# Editing a nanobody against an archaeal HEPN domain protein

The target is a HEPN domain-containing protein from unclassified Candidatus Bathyarchaeota.

Target sequence: MIGCVVLAGVREHLKSAGEFFEAGVEHYDKGRRSGSSMLMREGCEKVFHAYTEAVSALVQKKGFPEPGSHAERRRALDKLRERKLAKIGDEAFLYLHSYAYYGGEIFPEVDKCLKDVDEAIRYVNRKIGKTP

Starting nanobody, numbered sequentially along the chain: QVQLVESGGGLVQPGGSLRLSCAASGSISEFDVVGWYRQAPGEQRESVASMTSSSVTLYADSVKGRFTISRDNAKNTVALQMNSLKPEDTAVYYCHAFREYRGRTYQYWGQGTQVTVSS

Structure prediction before any mutation:
């Protein structure tokens, strides 16, 4: 029972990560084309949540409880020695979540953050053994 | 309730330096981002410098190379060293902290400290 619930949770997180990422990039790109700050900011927040969903899948697969905060996510990744994933997380938190979504300031580094989160999701999928 | 209190503002000549300090009533190690914003009369508040808990920093282009953000978790302070000050740096400077916890976002602002750069 518990093992089945954990595996279902990991699969749901991976699915959500993909859905958030696709929707986030779509909103961001549409906002850029139309000049809509609101759409760009919503896109950034969705991409940030794609990252957090991917990390939730990985840490739960490795036996950690689901992180309830950015600090908890960082600590779990540090214990798993996932330095690159943790660095991507800090940059996404700063540029996508804090500045873009809540601050309304979209820096050029957002473009790199979007690519890095895509890489992070692909990496997590490979790490968990889920292939297309 | 976390409170942020700025100090170190004042009047300074162009080319001069000031060091702003922000004291927090709680533990600053619990914040995901700490930083400084500024607002000149008639303008929107703008970011100046920020730092994550892992010391990733961001500076506005207008202050890069002149300003340095730092923090002391043991003293619960965040500092902004401002060098080579220009009249355009004149503003009220606000300490800011950002924390995400259990899906909720918390932001804290100081009351501000005035910096005036004038000949």
């Amino acid at each position: 029972m518990i093992g089945c619930v954990v595996l279902a949770g990991v699969r749901e997180h991976l699915k959500s990560a993909g859905e958030f990422f696709e929707a986030g990039v779509e909103h961001y790109d549409k906002g850029r084309r139309s000049g809509s700050s609101m759409l760009m900011r919503e896109g950034c927040e969705k991409v940030f949540h794609a990252y957090t969903e991917a990390v939730s899948a990985l840490v739960q697969k490795k036996g950690f409880p689901e992180p309830g905060s950015h600090a908890e996510r960082r600590r779990a990744l540090d214990k798993l020695r996932e330095r690159k994933l943790a660095k991507i997380g800090d940059e996404a938190f700063l540029y996508l979540h804090s500045y873009a979504y809540y601050g309304g300031e979209i820096f050029p580094e957002v473009d790199k953050c979007l690519k890095d989160v895509d890489e992070a999701i692909r990496y997590v999928n490979r790490k968990i053994g889920k292939t297309p | 309730q976390v409170q942020l209190v700025e100090s170190g503002g004042g009047l300074v000549q162009p080319g001069g330096s000031l060091r702003l300090s922000c004291a927090a009533s709680g533990s600053i190690s619990e914040f995901d981002v700490v930083g400084w914003y500024r607002q000149a009369p008639g303008e929107q508040r703008e970011s100046v410098a920020s730092m994550t808990s892992s010391s990733v920093t961001l500076y506005a282009d207008s202050v890069k190379g002149r300003f340095t953000i730092s923090r002391d978790n043991a003293k619960n302070t965040v500092a902004l060293q401002m060098n080579s000050l220009k009249p355009e740096d004149t503003a009220v400077y606000y300490c800011h902290a950002f924390r995400e916890y259990r899906g909720r976002t918390y932001q804290y602002w100081g009351q501000g400290t005035q910096v005036t750069v004038s000949s």

Nothing here was tested at the bench: all structures and all effects on binding are computed predictions.

## Contacts made by CDR2 and CDR3

Gly103 in the nanobody's CDR3 only grazes target Gly68. What does G103I do?

The variant scores far below the starting design, and no reliable bound structure emerges. The loop may need a backbone shape that glycine adopts more easily than isoleucine.

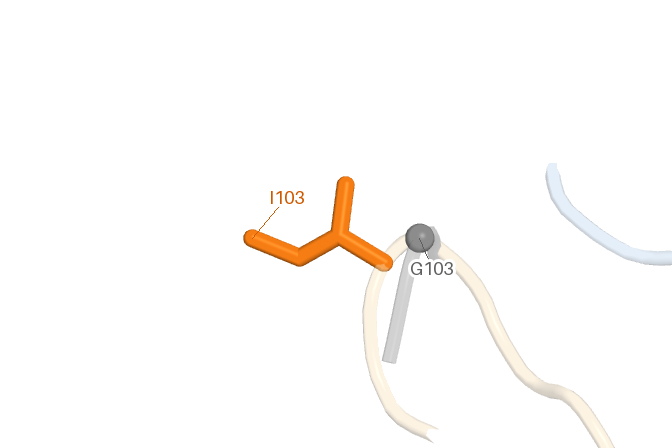
G103I, with no target residue near enough to draw; close-ups show the old side chain in gray, the new in orange and target residues in blue. The close-ups each come from a single predicted structure, whose polar contacts are dashed; the discussion ignores those that don't recur across predictions.

In CDR2, Ser54 hydrogen-bonds to target Asp90. How does S54D compare?

It is expected to be a much weaker binder, and its placement is uncertain. Replacing a hydrogen-bond donor with a carboxylate probably sets two negative charges against each other.

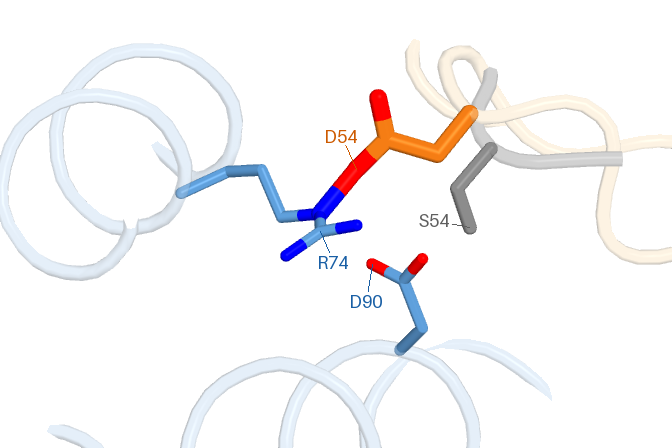
S54D with target Arg74 and Asp90.

CDR3's Tyr101 brushes target Gly68, Ser69 and Glu72. What follows from Y101H?

The edit is predicted to be neutral. Histidine skims the same residues, suggesting that neither ring contributes much. The starting design stays in place.

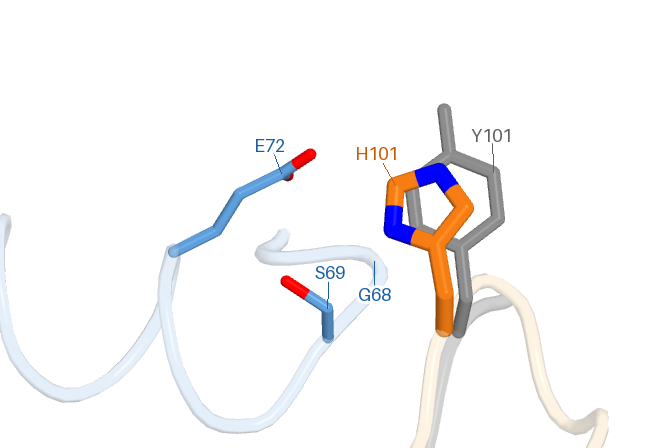
Y101H beside target Gly68, Ser69 and Glu72.

Leu58 in CDR2 rests against target Leu94, Tyr95, Tyr99 and Phe107. What happens with its isomer, in L58I?

This variant scores below the starting design and has no trustworthy pose. Isoleucine branches closer to the backbone and may reach this largely aromatic patch less well.

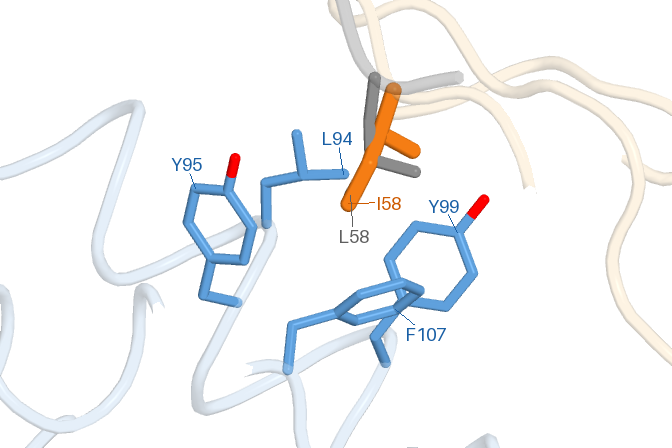
L58I with target Leu94, Tyr95, Tyr99 and Phe107.

Ser50, also in CDR2, lies against target Tyr99 and hydrogen-bonds to it. How does S50V fare?

The prediction is strongly deleterious, with the binding geometry left in doubt. Valine cannot supply the hydroxyl's hydrogen bond, and its extra bulk may crowd the tyrosine.

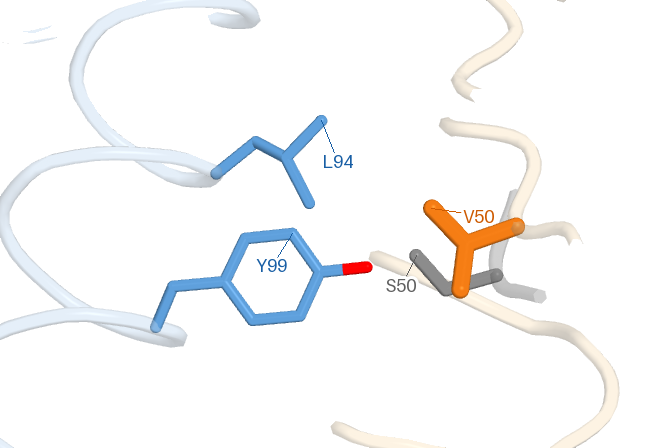
S50V near target Leu94 and Tyr99.

CDR3's Arg102 forms a backbone-to-backbone hydrogen bond with target Gly68. What is the effect of R102H?

The variant scores about level with the starting design, which is retained. Histidine makes the same bond, as a main-chain contact can with many different side chains.

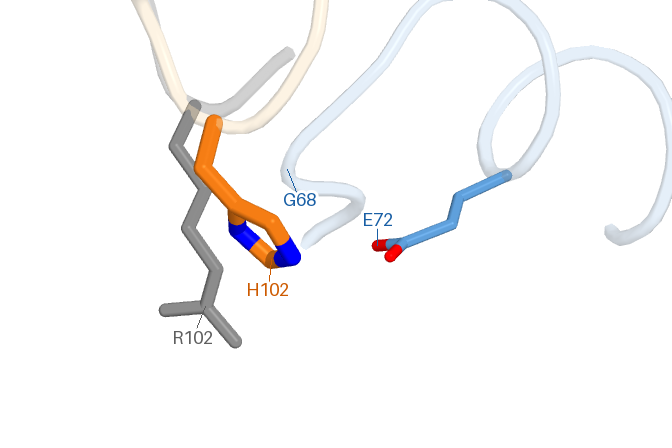
R102H with target Gly68 and Glu72.

## CDR1 and the surface around target Phe93

Phe31 in CDR1 has no lasting contact with the target. What comes of F31I?

It is expected to be a stronger binder and becomes the best design so far. Ile31 makes no steady contact either. Elsewhere, the backbone of binder Thr57 gains a hydrogen bond to target Tyr95, while binder Glu100 loses a salt bridge to target Arg73. The benefit may be indirect, through the shape of CDR1, but the contacts do not establish a cause.

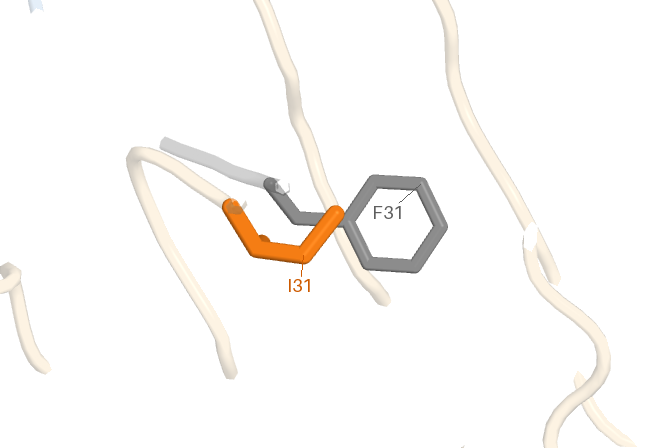
F31I, with no target residue close enough to appear.

With Ile31 carried forward, what does V33F do to a CDR1 valine that sits on target Phe93 and Leu94?

The result scores far below the best design so far. The ring meets target Leu94, Ser98 and Tyr99 but leaves Phe93, and binder Thr52 and the Ser54 backbone lose hydrogen bonds to target Asp90. Phenylalanine seems too large here, displacing CDR2 despite some new polar contacts elsewhere.

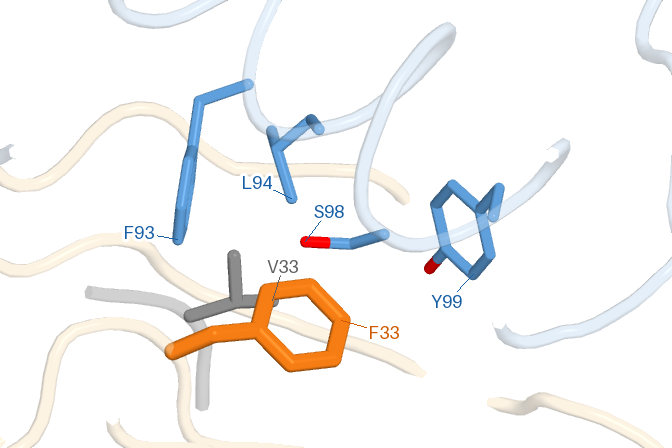
V33F among target Phe93, Leu94, Ser98 and Tyr99.

Phe98 in CDR3 nestles against target Phe93, His97, Ser98 and Tyr102. How does F98T compare?

A weaker binder is expected. Threonine retains only the Phe93 contact. It probably gives up the ring's broad coverage without offering a useful interaction of its own, and gains at binder Glu100 and Thr105 do not appear to compensate.

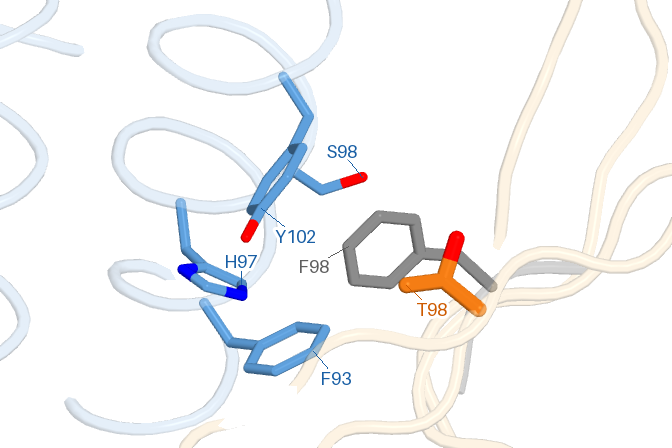
F98T with target Phe93, His97, Ser98 and Tyr102.

CDR1's Asp32 lies against target His70 and Phe93. What happens when D32N removes its charge?

The edit is predicted to be deleterious. Asparagine touches the same residues, though binder Thr57 loses its bond to target Tyr95. Since the shape hardly changes, the negative charge may matter, perhaps near His70 or within the loop.

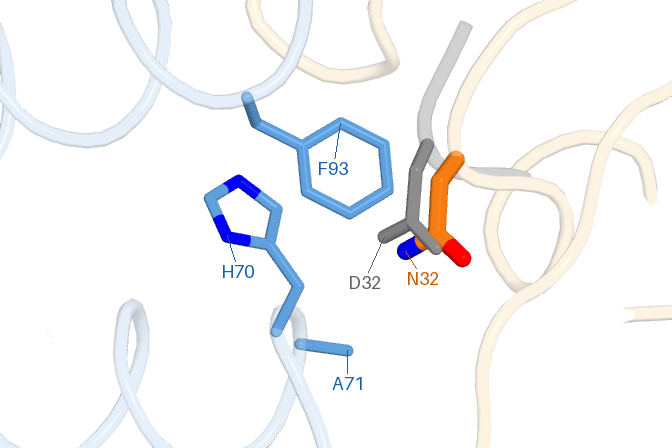
D32N beside target His70, Ala71 and Phe93.

And what if D32L puts a hydrophobic side chain against the same target His70 and Phe93?

This variant falls far below the best design so far. Leucine keeps both contacts, but binder Thr52 and the Ser54 backbone lose their bonds to target Asp90, as does Ser47 to target Glu105. A new salt bridge from binder Lys64 to target Glu109 is apparently not enough. Together, the two variants suggest that position 32 needs polarity, ideally a carboxylate.

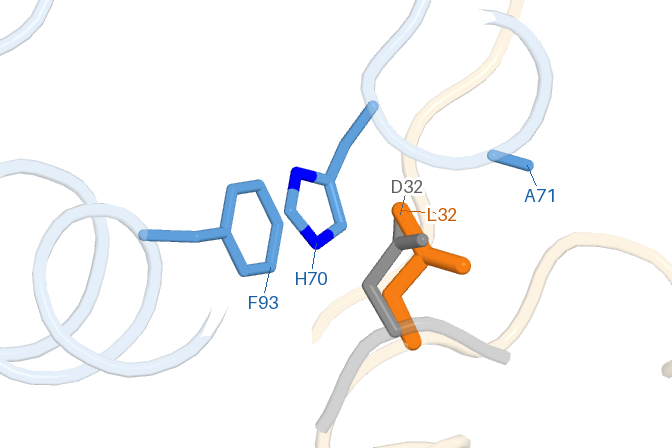
D32L beside target His70, Ala71 and Phe93.

## Along the target helix from Asp90 to Tyr99

The best design so far still carries only F31I, with Leu58 against target Leu94, Tyr95, Tyr99 and Phe107. What does L58W bring?

The edit is predicted to be beneficial and is kept. Tryptophan lets go of Leu94 but covers Tyr95, Tyr99 and Phe107, where its broad ring likely fits better than leucine or isoleucine. Framework Ser47 switches its hydrogen bond from target Glu105 to Tyr99. Binder Thr57 loses its bond to Tyr95, which therefore looks dispensable.

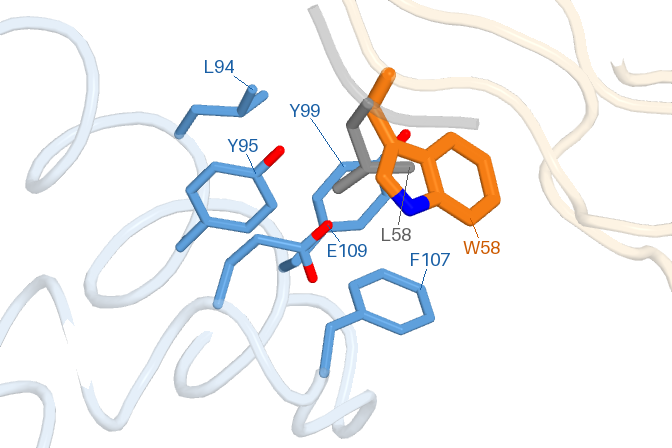
L58W with target Leu94, Tyr95, Tyr99, Phe107 and Glu109.

On the F31I/L58W design, how does V33I affect the valine that meets target Phe93 and Leu94?

No real change in binding is predicted, and valine stays. Isoleucine preserves both contacts, so the site seems to accept an extra methylene, though not a phenyl ring.

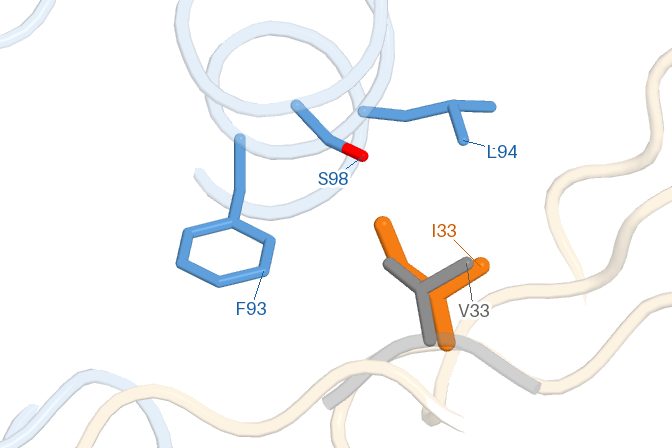
V33I near target Phe93, Leu94 and Ser98.

Thr52 in CDR2 hydrogen-bonds to target Asp90 and presses against both it and Leu94. What is the outcome of T52L?

It scores on a par with the best design so far and is not adopted. Leucine contacts target Asp90 and Phe93, while the hydrogen bonds to Asp90 from this position and the binder's Ser54 backbone disappear. Nonpolar contact may offset their loss.

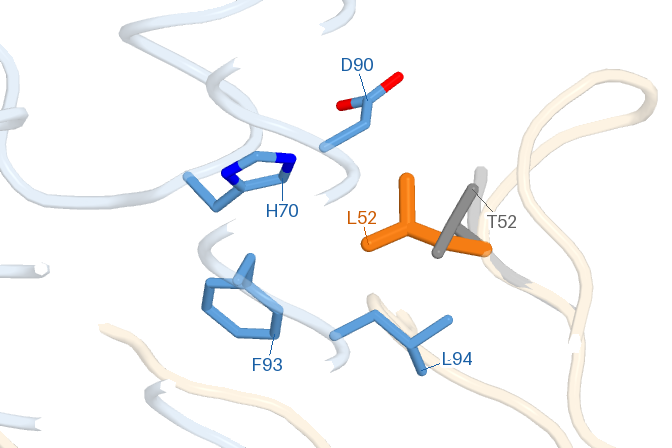
T52L with target His70, Asp90, Phe93 and Leu94.

T52S instead removes the threonine's methyl group and keeps its hydroxyl. How does that play out beside target Asp90 and Leu94?

Serine is expected to give a weaker binder. It still touches Asp90, but loses both the hydrogen bond and the Leu94 contact. The methyl group may fill space and orient the hydroxyl, and serine lacks leucine's compensating bulk.

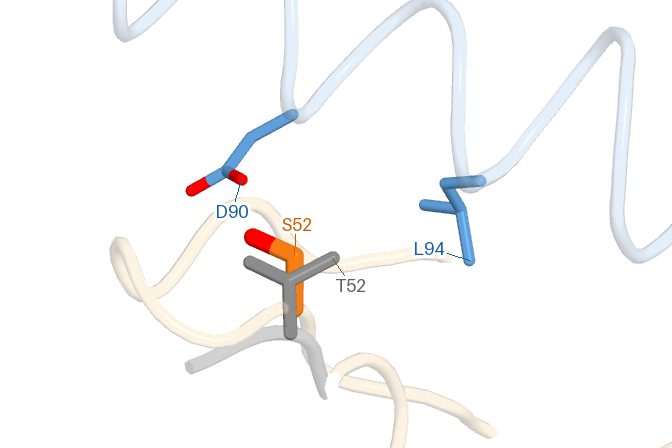
T52S with target Asp90 and Leu94.

## CDR3 beside target His70 and His97

Binder Glu100 hydrogen-bonds to the backbone of target His70 and leans on Phe93. What does E100T do?

The variant scores below the best design so far. Threonine keeps that bond and touches target Ser69, His70 and Phe93, but CDR3's other contacts shift. Binder Phe98 leaves target His97, and Thr105 trades its hydrogen bond to target Tyr102 for one to His97. That rearrangement or the lost charge could be responsible.

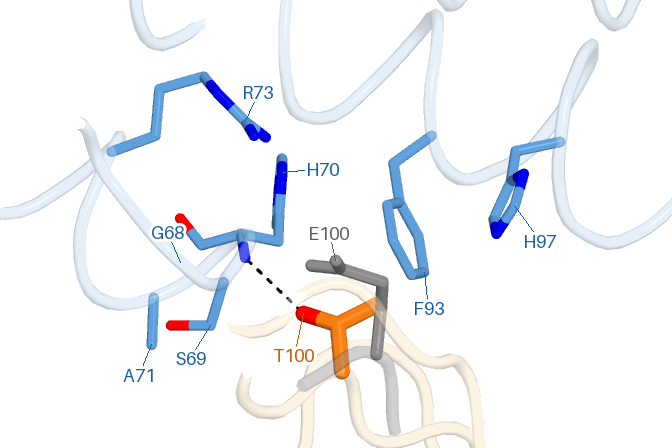
E100T with target Ser69, His70, Phe93 and His97.

What happens when F98D places a carboxylate where the binder's ring meets target Phe93, His97, Ser98 and Tyr102?

The prediction is neutral, and Phe98 remains. Aspartate gives up the ring's packing but hydrogen-bonds to target Ser98, while binder Val56 picks up target Lys87. The new bond, which threonine did not make, may balance the loss, although that earlier variant also lacked Trp58.

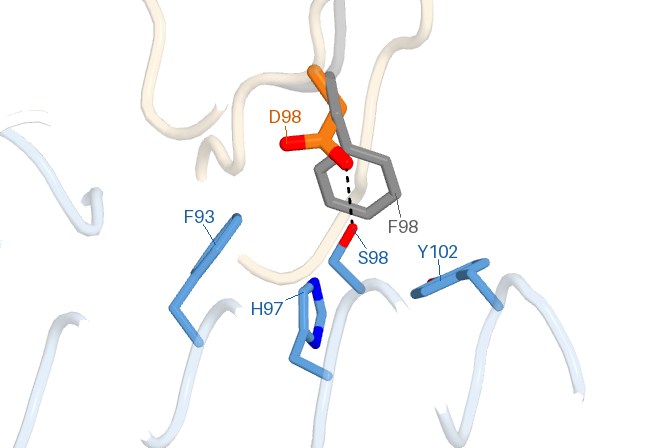
F98D with target Phe93, His97, Ser98 and Tyr102.

Binder Glu100 still reaches the target's His70 backbone and Phe93. How does shortening it, with E100D, compare?

This variant is expected to be a stronger binder, and the edit is kept. Aspartate drops the His70 bond, stays on Phe93, and both contacts and hydrogen-bonds to target His97. Unlike threonine it retains the charge, and its shorter reach seems to suit that histidine.

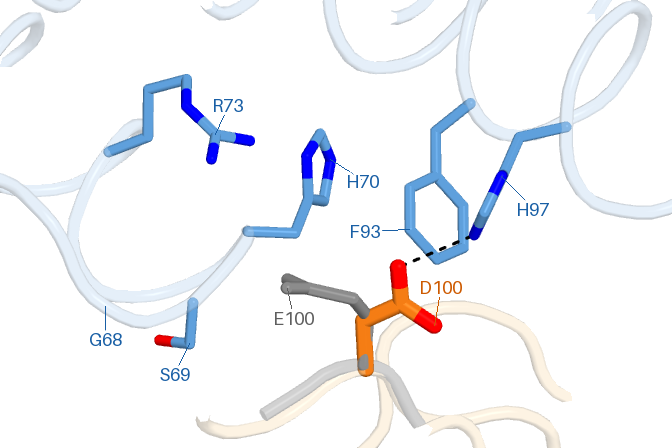
E100D with target His70, Arg73, Phe93 and His97.

## The interface as a whole

The best design overall is F31I/L58W/E100D. It scores far above the starting nanobody, and its interface is modelled with confidence.

Final sequence: QVQLVESGGGLVQPGGSLRLSCAASGSISEIDVVGWYRQAPGEQRESVASMTSSSVTWYADSVKGRFTISRDNAKNTVALQMNSLKPEDTAVYYCHAFRDYRGRTYQYWGQGTQVTVSS

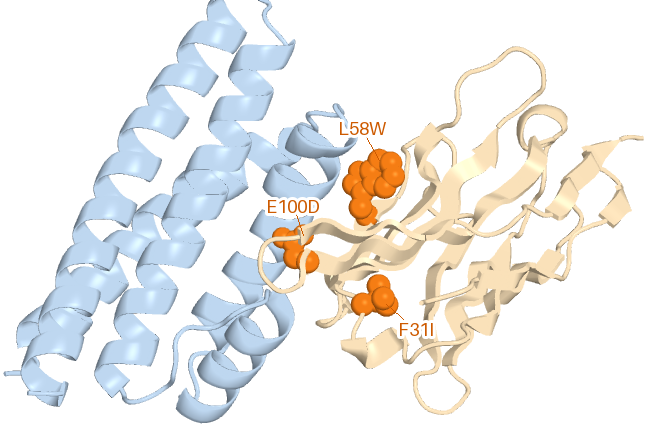
The final complex, with the target pale blue, the binder pale orange and the side chains that differ from the start as orange spheres.

The predictions favor a binder that covers the target's helical face from Asp90 to Tyr102. A large aromatic at binder position 58 suits target Tyr95, Tyr99 and Phe107, while compact valine or isoleucine at 33 suits Phe93 and Leu94. Aspartate is preferred at 32, beside target His70, and at 100, facing His97. Serines at 50 and 54 supply hydrogen bonds to target Tyr99 and Asp90. Position 52 accepts threonine or leucine, and 98 accepts phenylalanine or a hydrogen-bonding aspartate. Away from direct contact, isoleucine is favored over phenylalanine at 31, and histidine is tolerated at 101 and 102.

The same predictions argue against an acid at 54 facing target Asp90, a bulky ring at 33, uncharged replacements at 32 and serine at 52. They also disfavor the β-branched residues tried at 50, 58, 98, 100 and 103, the last being a glycine worth preserving even though it scarcely meets the target.